# Designing an antibody Fv against a DUF1797 protein

The target is a DUF1797 domain-containing protein from Eremococcus coleocola: MSRSALSHIIKRLEIMQLSESDELRRFEVDDQEKCTVRWQAQTGLFILHDLDRDAYYYFDNLDLVAIEIYELLG

The starting Fv, with heavy (H:) and light (L:) chains each numbered sequentially, is: VH: QVQLVQSGAEVKKPGSSVKVSCRASGGTSSNIAISWVRQAPGQGLEWMGGIDTEDDTTHYAQKFQGRVTITADASTSTAYMELSSLRSEDTAVYYCARQSSIYPSGYYRGAGLLRYWGQGTLVTVSS VL: AIRMTQSPSSVSASVGDRVTITCRASQSISSFLAWYQQKPGKAPKLLIYSASLLESGVPSRFSGSGSGTDFTLTISSLQPEDFATYYCQQYYDEPVTFGPGTKVDIK

Predicted complex (target, then binder):
Amino acid sequence: MSRSALSHIIKRLEIMQLSESDELRRFEVDDQEKCTVRWQAQTGLFILHDLDRDAYYYFDNLDLVAIEIYELLG
Amino acid sequence: QVQLVQSGAEVKKPGSSVKVSCRASGGTSSNIAISWVRQAPGQGLEWMGGIDTEDDTTHYAQKFQGRVTITADASTSTAYMELSSLRSEDTAVYYCARQSSIYPSGYYRGAGLLRYWGQGTLVTVSS
Amino acid sequence: AIRMTQSPSSVSASVGDRVTITCRASQSISSFLAWYQQKPGKAPKLLIYSASLLESGVPSRFSGSGSGTDFTLTISSLQPEDFATYYCQQYYDEPVTFGPGTKVDIK
């Protein structure tokens, strides 16, 4: 498979919310890590780290995080 | 792995200037955003200013405004901090640190998270 | 500028002790707070970001909590290598500011 489907990304984010841990999840293309995401339950936020830009984005909306991840992998 | 390597220690006279370099290597990020933080002997950490990747905008702590100049050269992945009109109280270790961008609720902020630090450069100002 | 304070200024503790360091901001900084460890002669090392998120490679005995103006760094069981000075730092607004530091001495 050459890339993740958006539905696959959404499922991974949903699992993160259920875990009650702030476990870091990595997203890669061709063995190159593009971004990481953490869930912070105490704030209700996803924290996306765009590795190429070295930028941290805080999202309270799962769909917006999924779209951003999809675009970074594209 | 990201590494920041700074220029060597310097001894300066009052009234002169010093320019410290900070070269970034390793990692996948093209971000050369750098903060400069100093620490006088036995004292805490003091942010001096930084330069942002997005537009090469510089930001300076008010205490240093007019005396500090921060620049970057993307072609060499090197940032520079120049401090002029040196005084004995400027004796300190000067650190560079890679400045990550922060986007809370969609707004960019110029100051950021400092994950990677250089080894420090001791600048001694003595008469 | 957002003023940061820390308490205590220093603490002496034994290996295995629980150590708690507090940091207070002069205004709300939401969760945009980092904790750094600095050993003598070394650059600061990031321990925790976003108030509670442990940086990769940092031992799980370190934890952070808090939001708004009051924040805490906890070392659950002090180890000999934890002898250091600890700084909080807000990255909510410019200028970036640090707390004055807390020195942890191991007896």

All structures and changes in binding described here come from computation, not measurement.

## CDR-H3 and the light-chain contacts

Problem: Is the H:Y103→L mutant predicted to strengthen or weaken binding to the target?

Solution: It is predicted to weaken it. In the template, the best design so far, this CDR-H3 tyrosine rests against target A55 and Y57, while its backbone hydrogen-bonds to target Y56 and Y58. The mutant cannot be placed reliably. Leucine retains the backbone groups, so the loss of the ring or its hydroxyl probably matters.

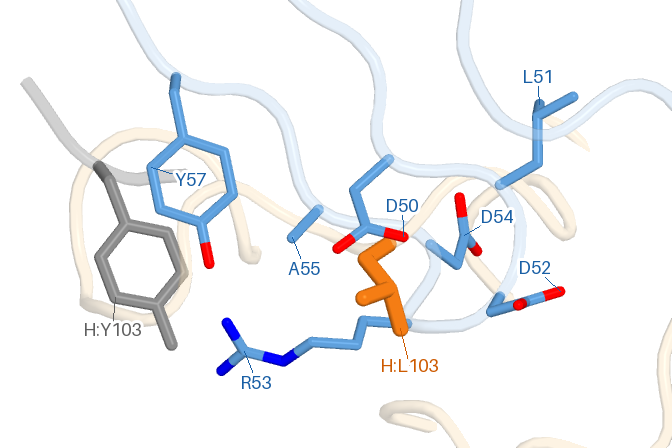
H:Y103→L is overlaid on the template's pose near target A55 and Y57, with the old side chain gray, the new one orange and target residues blue. Each close-up shows one of several predicted models, with close polar atoms joined by dashes; only those that persist from model to model count as bonds in the text.

Problem: Are L:F32→V and L:S50→Q tolerated together without loss of affinity?

Solution: No, predicted affinity falls. L:F32 in CDR-L1 lies against target Y58, and L:S50 in CDR-L2 hydrogen-bonds to that tyrosine and, through its backbone, to target Q40. No dependable binding mode emerges for the mutant. Valine may be too short to reach Y58, or glutamine too long to fit beside it.

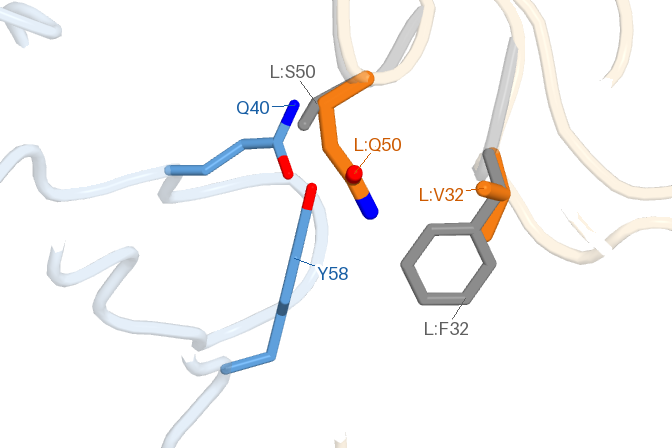
L:F32→V and L:S50→Q are overlaid on the template's pose beside target Q40 and Y58.

Problem: How is the thermodynamic favourability of binding affected by L:S31→G with L:S52→L?

Solution: It is predicted to go down. L:S31 only grazes target Q40 and T43, but L:S52 hydrogen-bonds to Q40. The mutant's placement is uncertain. Leucine's side chain cannot make that bond, and glycine may loosen CDR-L1, so either could be responsible.

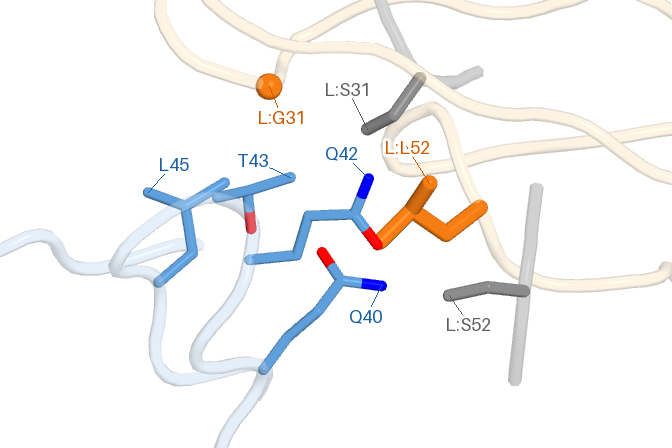
L:S31→G and L:S52→L are shown near target Q40, Q42 and T43.

Problem: Could you tell me whether H:S101→T with L:F32→W improves this binder's affinity?

Solution: No, modelled affinity drops. H:S101 sits against target A55 and pairs its backbone with target D54 and Y56, while L:F32 meets target Y58. Both replacements add bulk while keeping similar chemistry, yet the mutant finds no reliable pose. One or both sites may have little spare room.

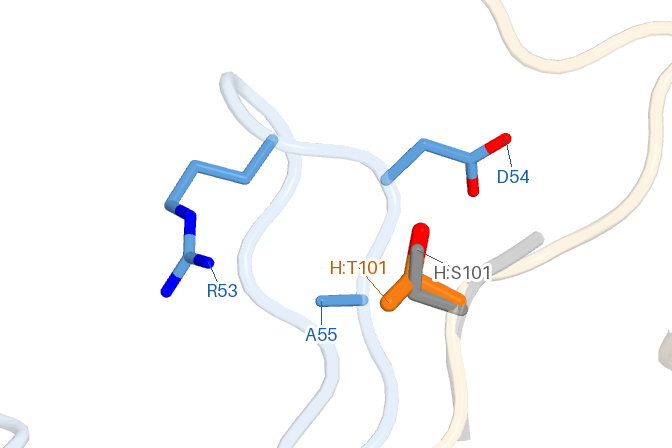
H:S101→T is overlaid on the template's pose next to target R53, D54 and A55.

## The heavy-chain loops

Problem: Is H:S30→N with H:E54→F predicted to strengthen or weaken binding?

Solution: The pair is predicted to weaken it. H:S30 in CDR-H1 just brushes target D52, and H:E54 in CDR-H2 has no lasting contact with the target. These sparse contacts do not explain why the mutant lacks a convincing pose.

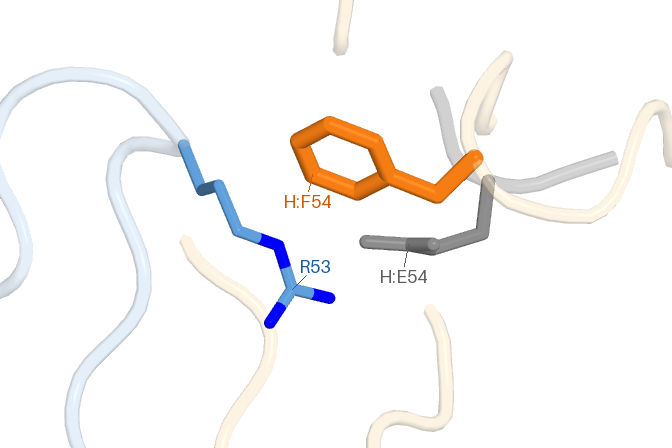
H:E54→F is overlaid on the template's pose near target R53.

Problem: Is H:R115→Q tolerated without loss of affinity?

Solution: No, affinity is predicted to decline. This CDR-H3 arginine hydrogen-bonds to target Y56, and with glutamine the complex cannot be modelled confidently. Glutamine can also form hydrogen bonds, but it is shorter and uncharged, suggesting that arginine's reach or charge matters.

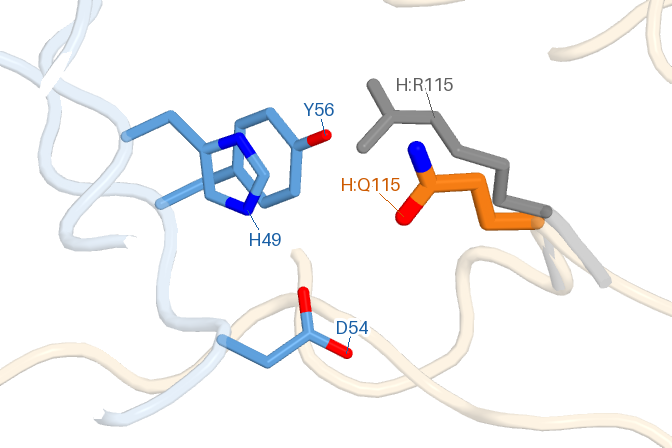
H:R115→Q is overlaid on the template's pose beside target H49, D54 and Y56.

Problem: How do H:S29→V and H:Y103→E affect the favourability of binding?

Solution: The computed favourability goes down. H:S29 hydrogen-bonds to the backbone of target D52, which valine's side chain cannot do. Glutamate puts a charge where H:Y103 covers target A55 and Y57. The mutant has no trustworthy pose, and either change could account for that.

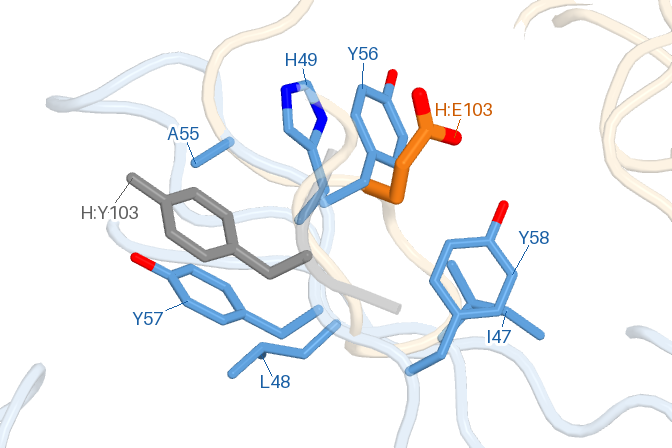
H:Y103→E is overlaid on the template's pose along target A55 to Y58.

Problem: Would you tell me whether H:S29→N improves affinity?

Solution: No, predicted affinity is about steady. Asparagine keeps serine's hydrogen bond to the backbone of target D52 and also leans against that residue. A small polar side chain appears sufficient here. The extra contact brings no clear gain, so the template keeps serine.

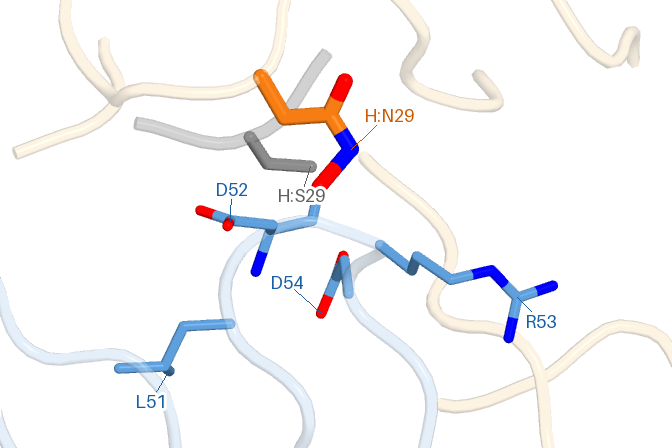
H:S29→N is shown beside the target segment from L51 to D54.

Problem: Is the H:T53→S mutant predicted to bind more strongly or more weakly?

Solution: It is predicted to bind more strongly, and it becomes the template. Neither residue makes a persistent target contact from this CDR-H2 position, so contacts do not explain the gain. Removing a methyl group may help the neighbouring loops settle.

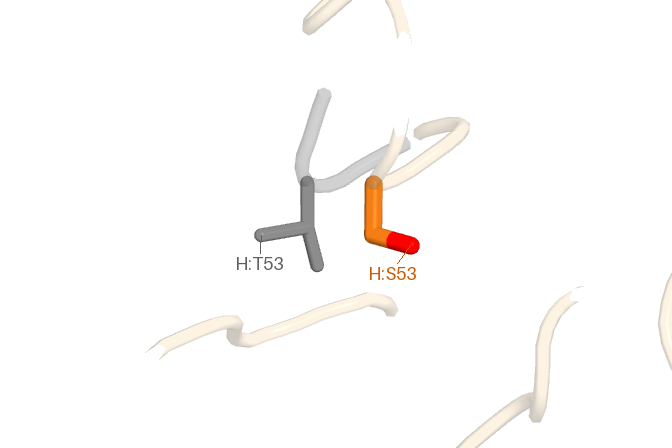
H:T53→S is shown, with no target residue close enough to draw.

Problem: Can the new template take H:T28→S and H:R115→P without losing affinity?

Solution: No, it is expected to lose affinity. Position H:28 goes from no steady contact to a light touch on target D52. Proline lies against target Y56 but cannot supply arginine's hydrogen bond.

The pose shifts, bringing H:V2 against target D54 and letting H:Y103 contact and hydrogen-bond to target E68. Meanwhile H:S30 loses a backbone bond to D52, and H:S100 loses its bond to D54 and its contact with Y56. The new contacts apparently fail to compensate.

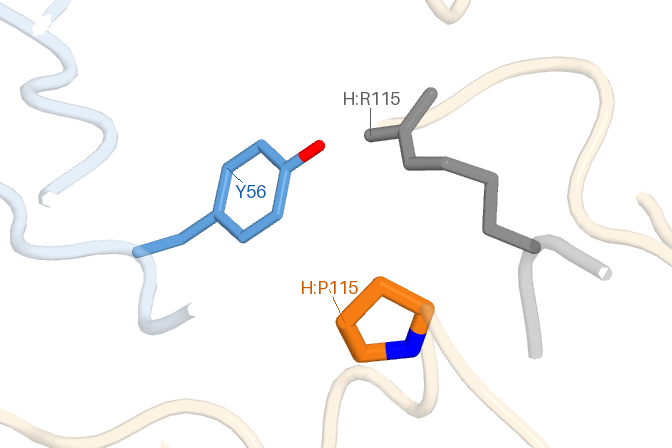
H:R115→P is shown next to target Y56.

## Around the target strand from D54 to F59

Problem: What happens to the favourability of binding with H:R115→H and L:S52→A?

Solution: It is predicted to fall sharply, and no reliable complex emerges. The original residues hydrogen-bond to target Y56 and Q40, respectively. Histidine is shorter than arginine and mostly neutral, and alanine has no hydroxyl, so two separate anchors may be lost at once.

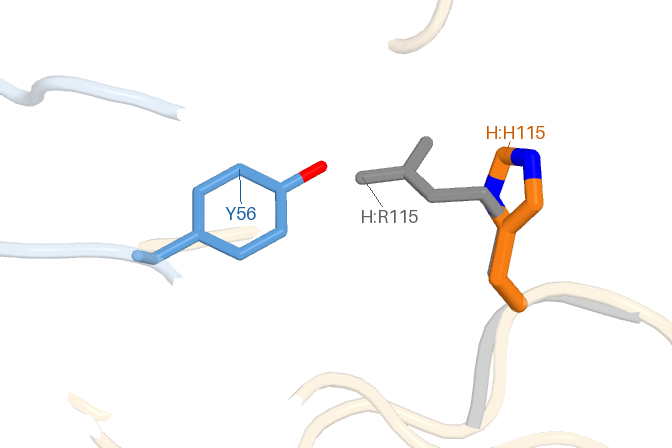
H:R115→H is overlaid on the template's pose beside target Y56.

Problem: I'd be obliged to know whether H:Y103→T with L:S31→D improves affinity.

Solution: No, predicted affinity drops steeply, and the mutant cannot be positioned with confidence. Threonine offers far less surface than tyrosine to target A55 and Y57. Aspartate brings a charge near target Q40 and T43, which L:S31 hardly touches. The earlier leucine mutant makes H:103 a suspect, but the aspartate may contribute.

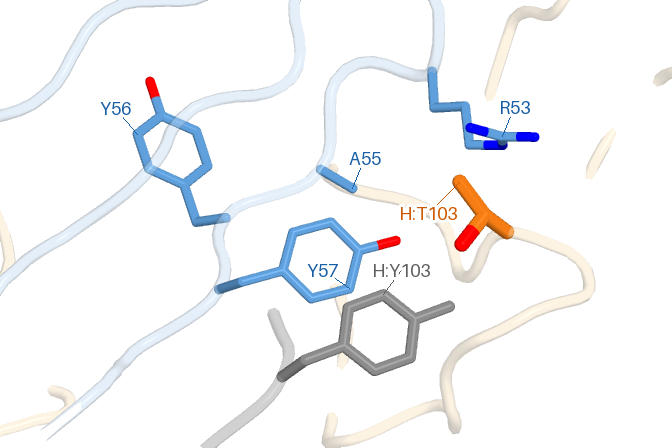
H:Y103→T is overlaid on the template's pose near target A55, Y56 and Y57.

Problem: Are H:T28→S and L:Y91→L together predicted to strengthen or weaken binding?

Solution: They are predicted to strengthen it, and both enter the template. H:S28 lightly touches target L51 and D52, where threonine had no steady contact. In CDR-L3, leucine gives up tyrosine's faint contact with target Y58. Such small changes neither explain the gain nor show which replacement earns it. They do make proline the likelier culprit in the earlier mutant containing H:S28.

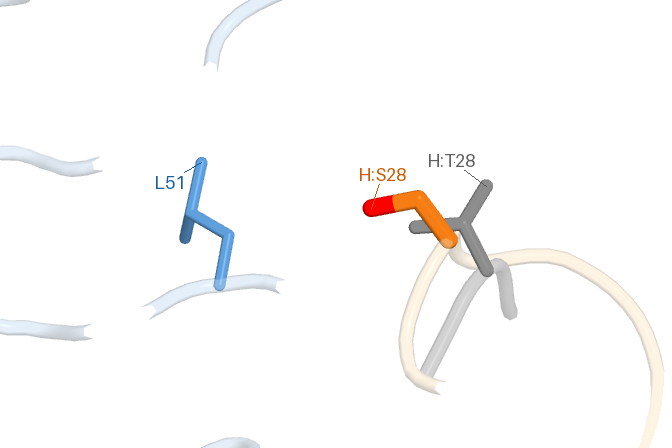
H:T28→S is shown near target L51.

Problem: Are H:S100→R and H:Y103→W tolerated without loss of affinity?

Solution: No, a large loss is predicted, with no dependable pose. H:S100 hydrogen-bonds to target D54 and lies against Y56, while H:Y103 covers A55 and Y57 on the same strand. Arginine could in principle pair with D54, and tryptophan stays aromatic, but the added bulk may disrupt the close backbone pairing.

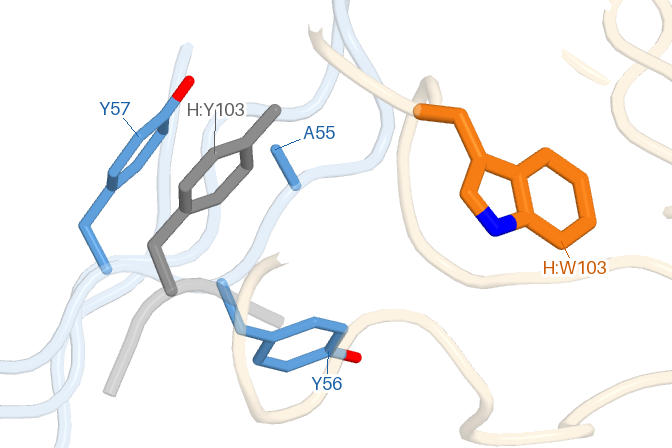
H:Y103→W is overlaid on the template's pose against target A55, Y56 and Y57.

## CDR-H3 and its flanking loops

Problem: How is the favourability of binding affected by H:Y108→K with H:G112→F?

Solution: It is predicted to go up, and both replacements join the template. Neither CDR-H3 position holds a steady target contact before or after. Elsewhere, however, H:Y107 now rests on target Y57 and hydrogen-bonds to E68 in a target helix, and H:S28 bonds to the backbone of target L51. The pair may reshape or stiffen the loop, though their separate roles are unknown.

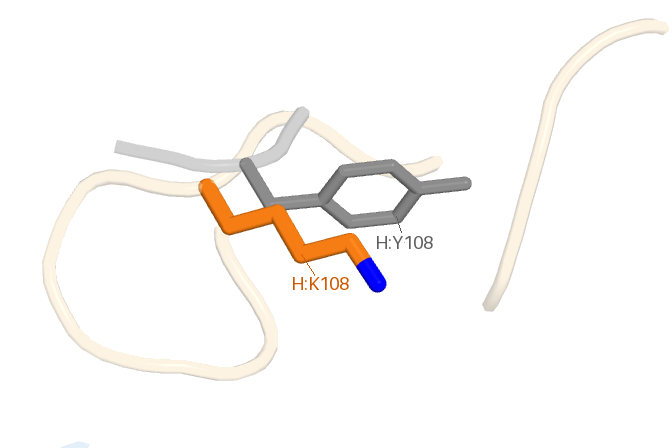
H:Y108→K is shown, with no target residue near enough to draw.

Problem: Could you say whether H:S100→H with L:L91→M improves affinity?

Solution: No, computed affinity drops greatly. Histidine keeps serine's contacts with target D54 and Y56 and adds a hydrogen bond to the D54 backbone. Methionine grazes target Y58, which leucine does not steadily reach.

However, H:S101 loses its backbone bond to D54 and its contact with target A55, and H:S28 loses its bond to target L51. The larger histidine plausibly displaces its neighbour, although methionine's share cannot be separated.

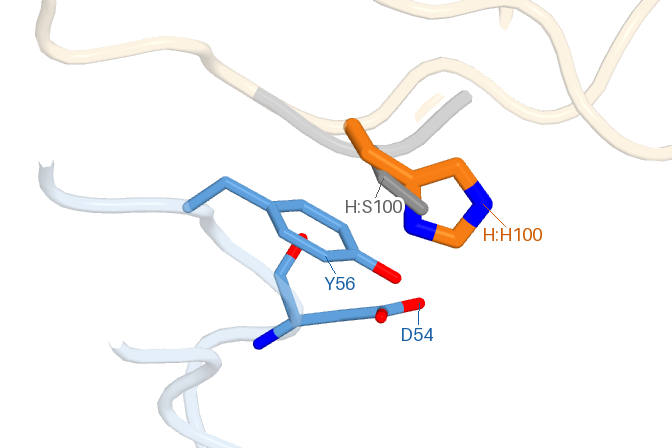
H:S100→H is shown with target D54 and Y56.

Problem: Is H:Y107→V with L:L53→W predicted to strengthen or weaken binding?

Solution: It is predicted to weaken binding greatly. H:Y107 lies against target Y57, F59 and E68 and hydrogen-bonds to E68, and valine keeps none of this. L:L53 in CDR-L2 nestles among target D22, R38, Q40 and I47. Tryptophan keeps the last three contacts, adds W39 and hydrogen-bonds to D22.

L:S31 gains a bond to Q40, but the bonds from L:L54 to R38 and from H:S28 to target L51 disappear. Losing the tyrosine may be costly, and tryptophan may also disturb its loop.

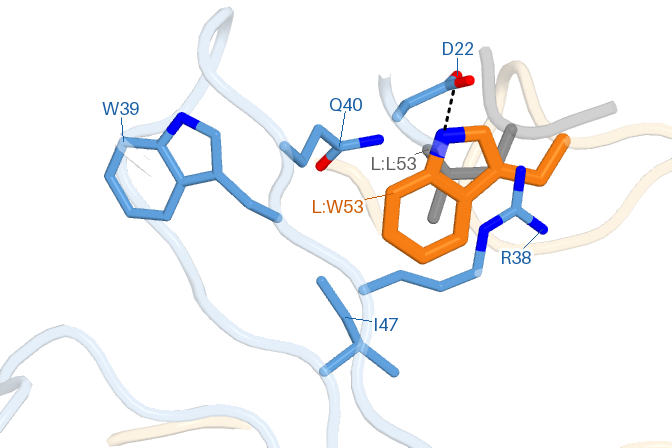
L:L53→W is shown among target D22, R38, W39, Q40 and I47.

Problem: Are H:S29→N and H:L113→R tolerated without loss of affinity?

Solution: No, predicted affinity falls a long way, and the mutant's pose is unresolved. In the template, H:S29 bonds to the backbone of target D52 and H:L113 rests against target Y56. Asparagine alone was neutral in the starting design, so suspicion falls on arginine, which puts a charge at a hydrophobic contact.

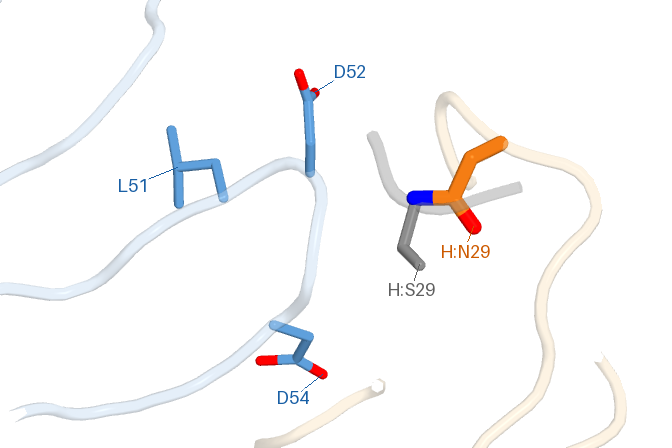
H:S29→N is overlaid on the template's pose near target L51, D52 and D54.

## The whole interface

The best design carries H:T28→S, H:T53→S, H:Y108→K, H:G112→F and L:Y91→L. It has a confidently modelled interface and is predicted to bind far better than the start.

Its sequence is: VH: QVQLVQSGAEVKKPGSSVKVSCRASGGSSSNIAISWVRQAPGQGLEWMGGIDSEDDTTHYAQKFQGRVTITADASTSTAYMELSSLRSEDTAVYYCARQSSIYPSGYKRGAFLLRYWGQGTLVTVSS VL: AIRMTQSPSSVSASVGDRVTITCRASQSISSFLAWYQQKPGKAPKLLIYSASLLESGVPSRFSGSGSGTDFTLTISSLQPEDFATYYCQQLYDEPVTFGPGTKVDIK

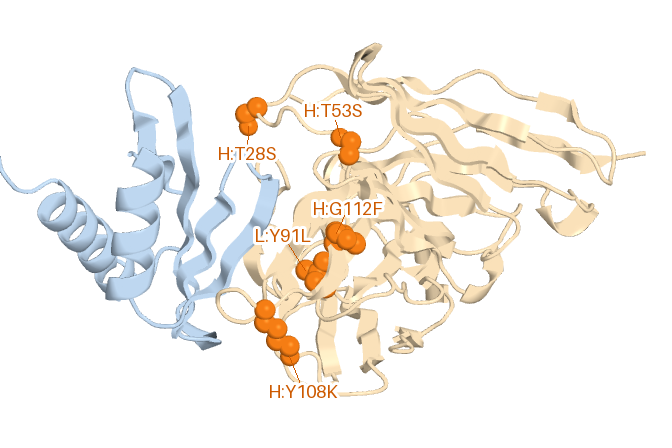
The final complex is shown with the target pale blue, the binder pale orange and side chains that differ from the start as orange spheres.

The predictions favor a binder whose CDR-H3 pairs with the target strand from D54 to Y58, through the backbones of H:S101, H:Y103 and H:G106. They favor small serines at H:100 and H:101, and tyrosines at H:103 and H:107 to cover target Y57, with H:Y107 also reaching F59 and E68. Target Y56 is met by hydrophobic H:I102 and H:L113 and a hydrogen bond from H:R115. H:R98, never varied, forms a salt bridge with target D54.

On one flank, small polar residues at H:28 and H:29 suit the backbone of target L51 and D52. On the other, the models favor L:F32 and L:S50 at target Y58, L:S52 at Q40, and L:L53 beside R38 and I47, while L:Y49 and the L:L54 backbone bond to R38. Much of this evidence comes from paired replacements.

The predictions argue against replacing H:Y103 or H:R115, crowding the paired strand, or putting a charge at H:113. Every predicted gain comes from positions with little or no initial target contact, so the favored approach is to preserve the central contacts and adjust the loops that support them.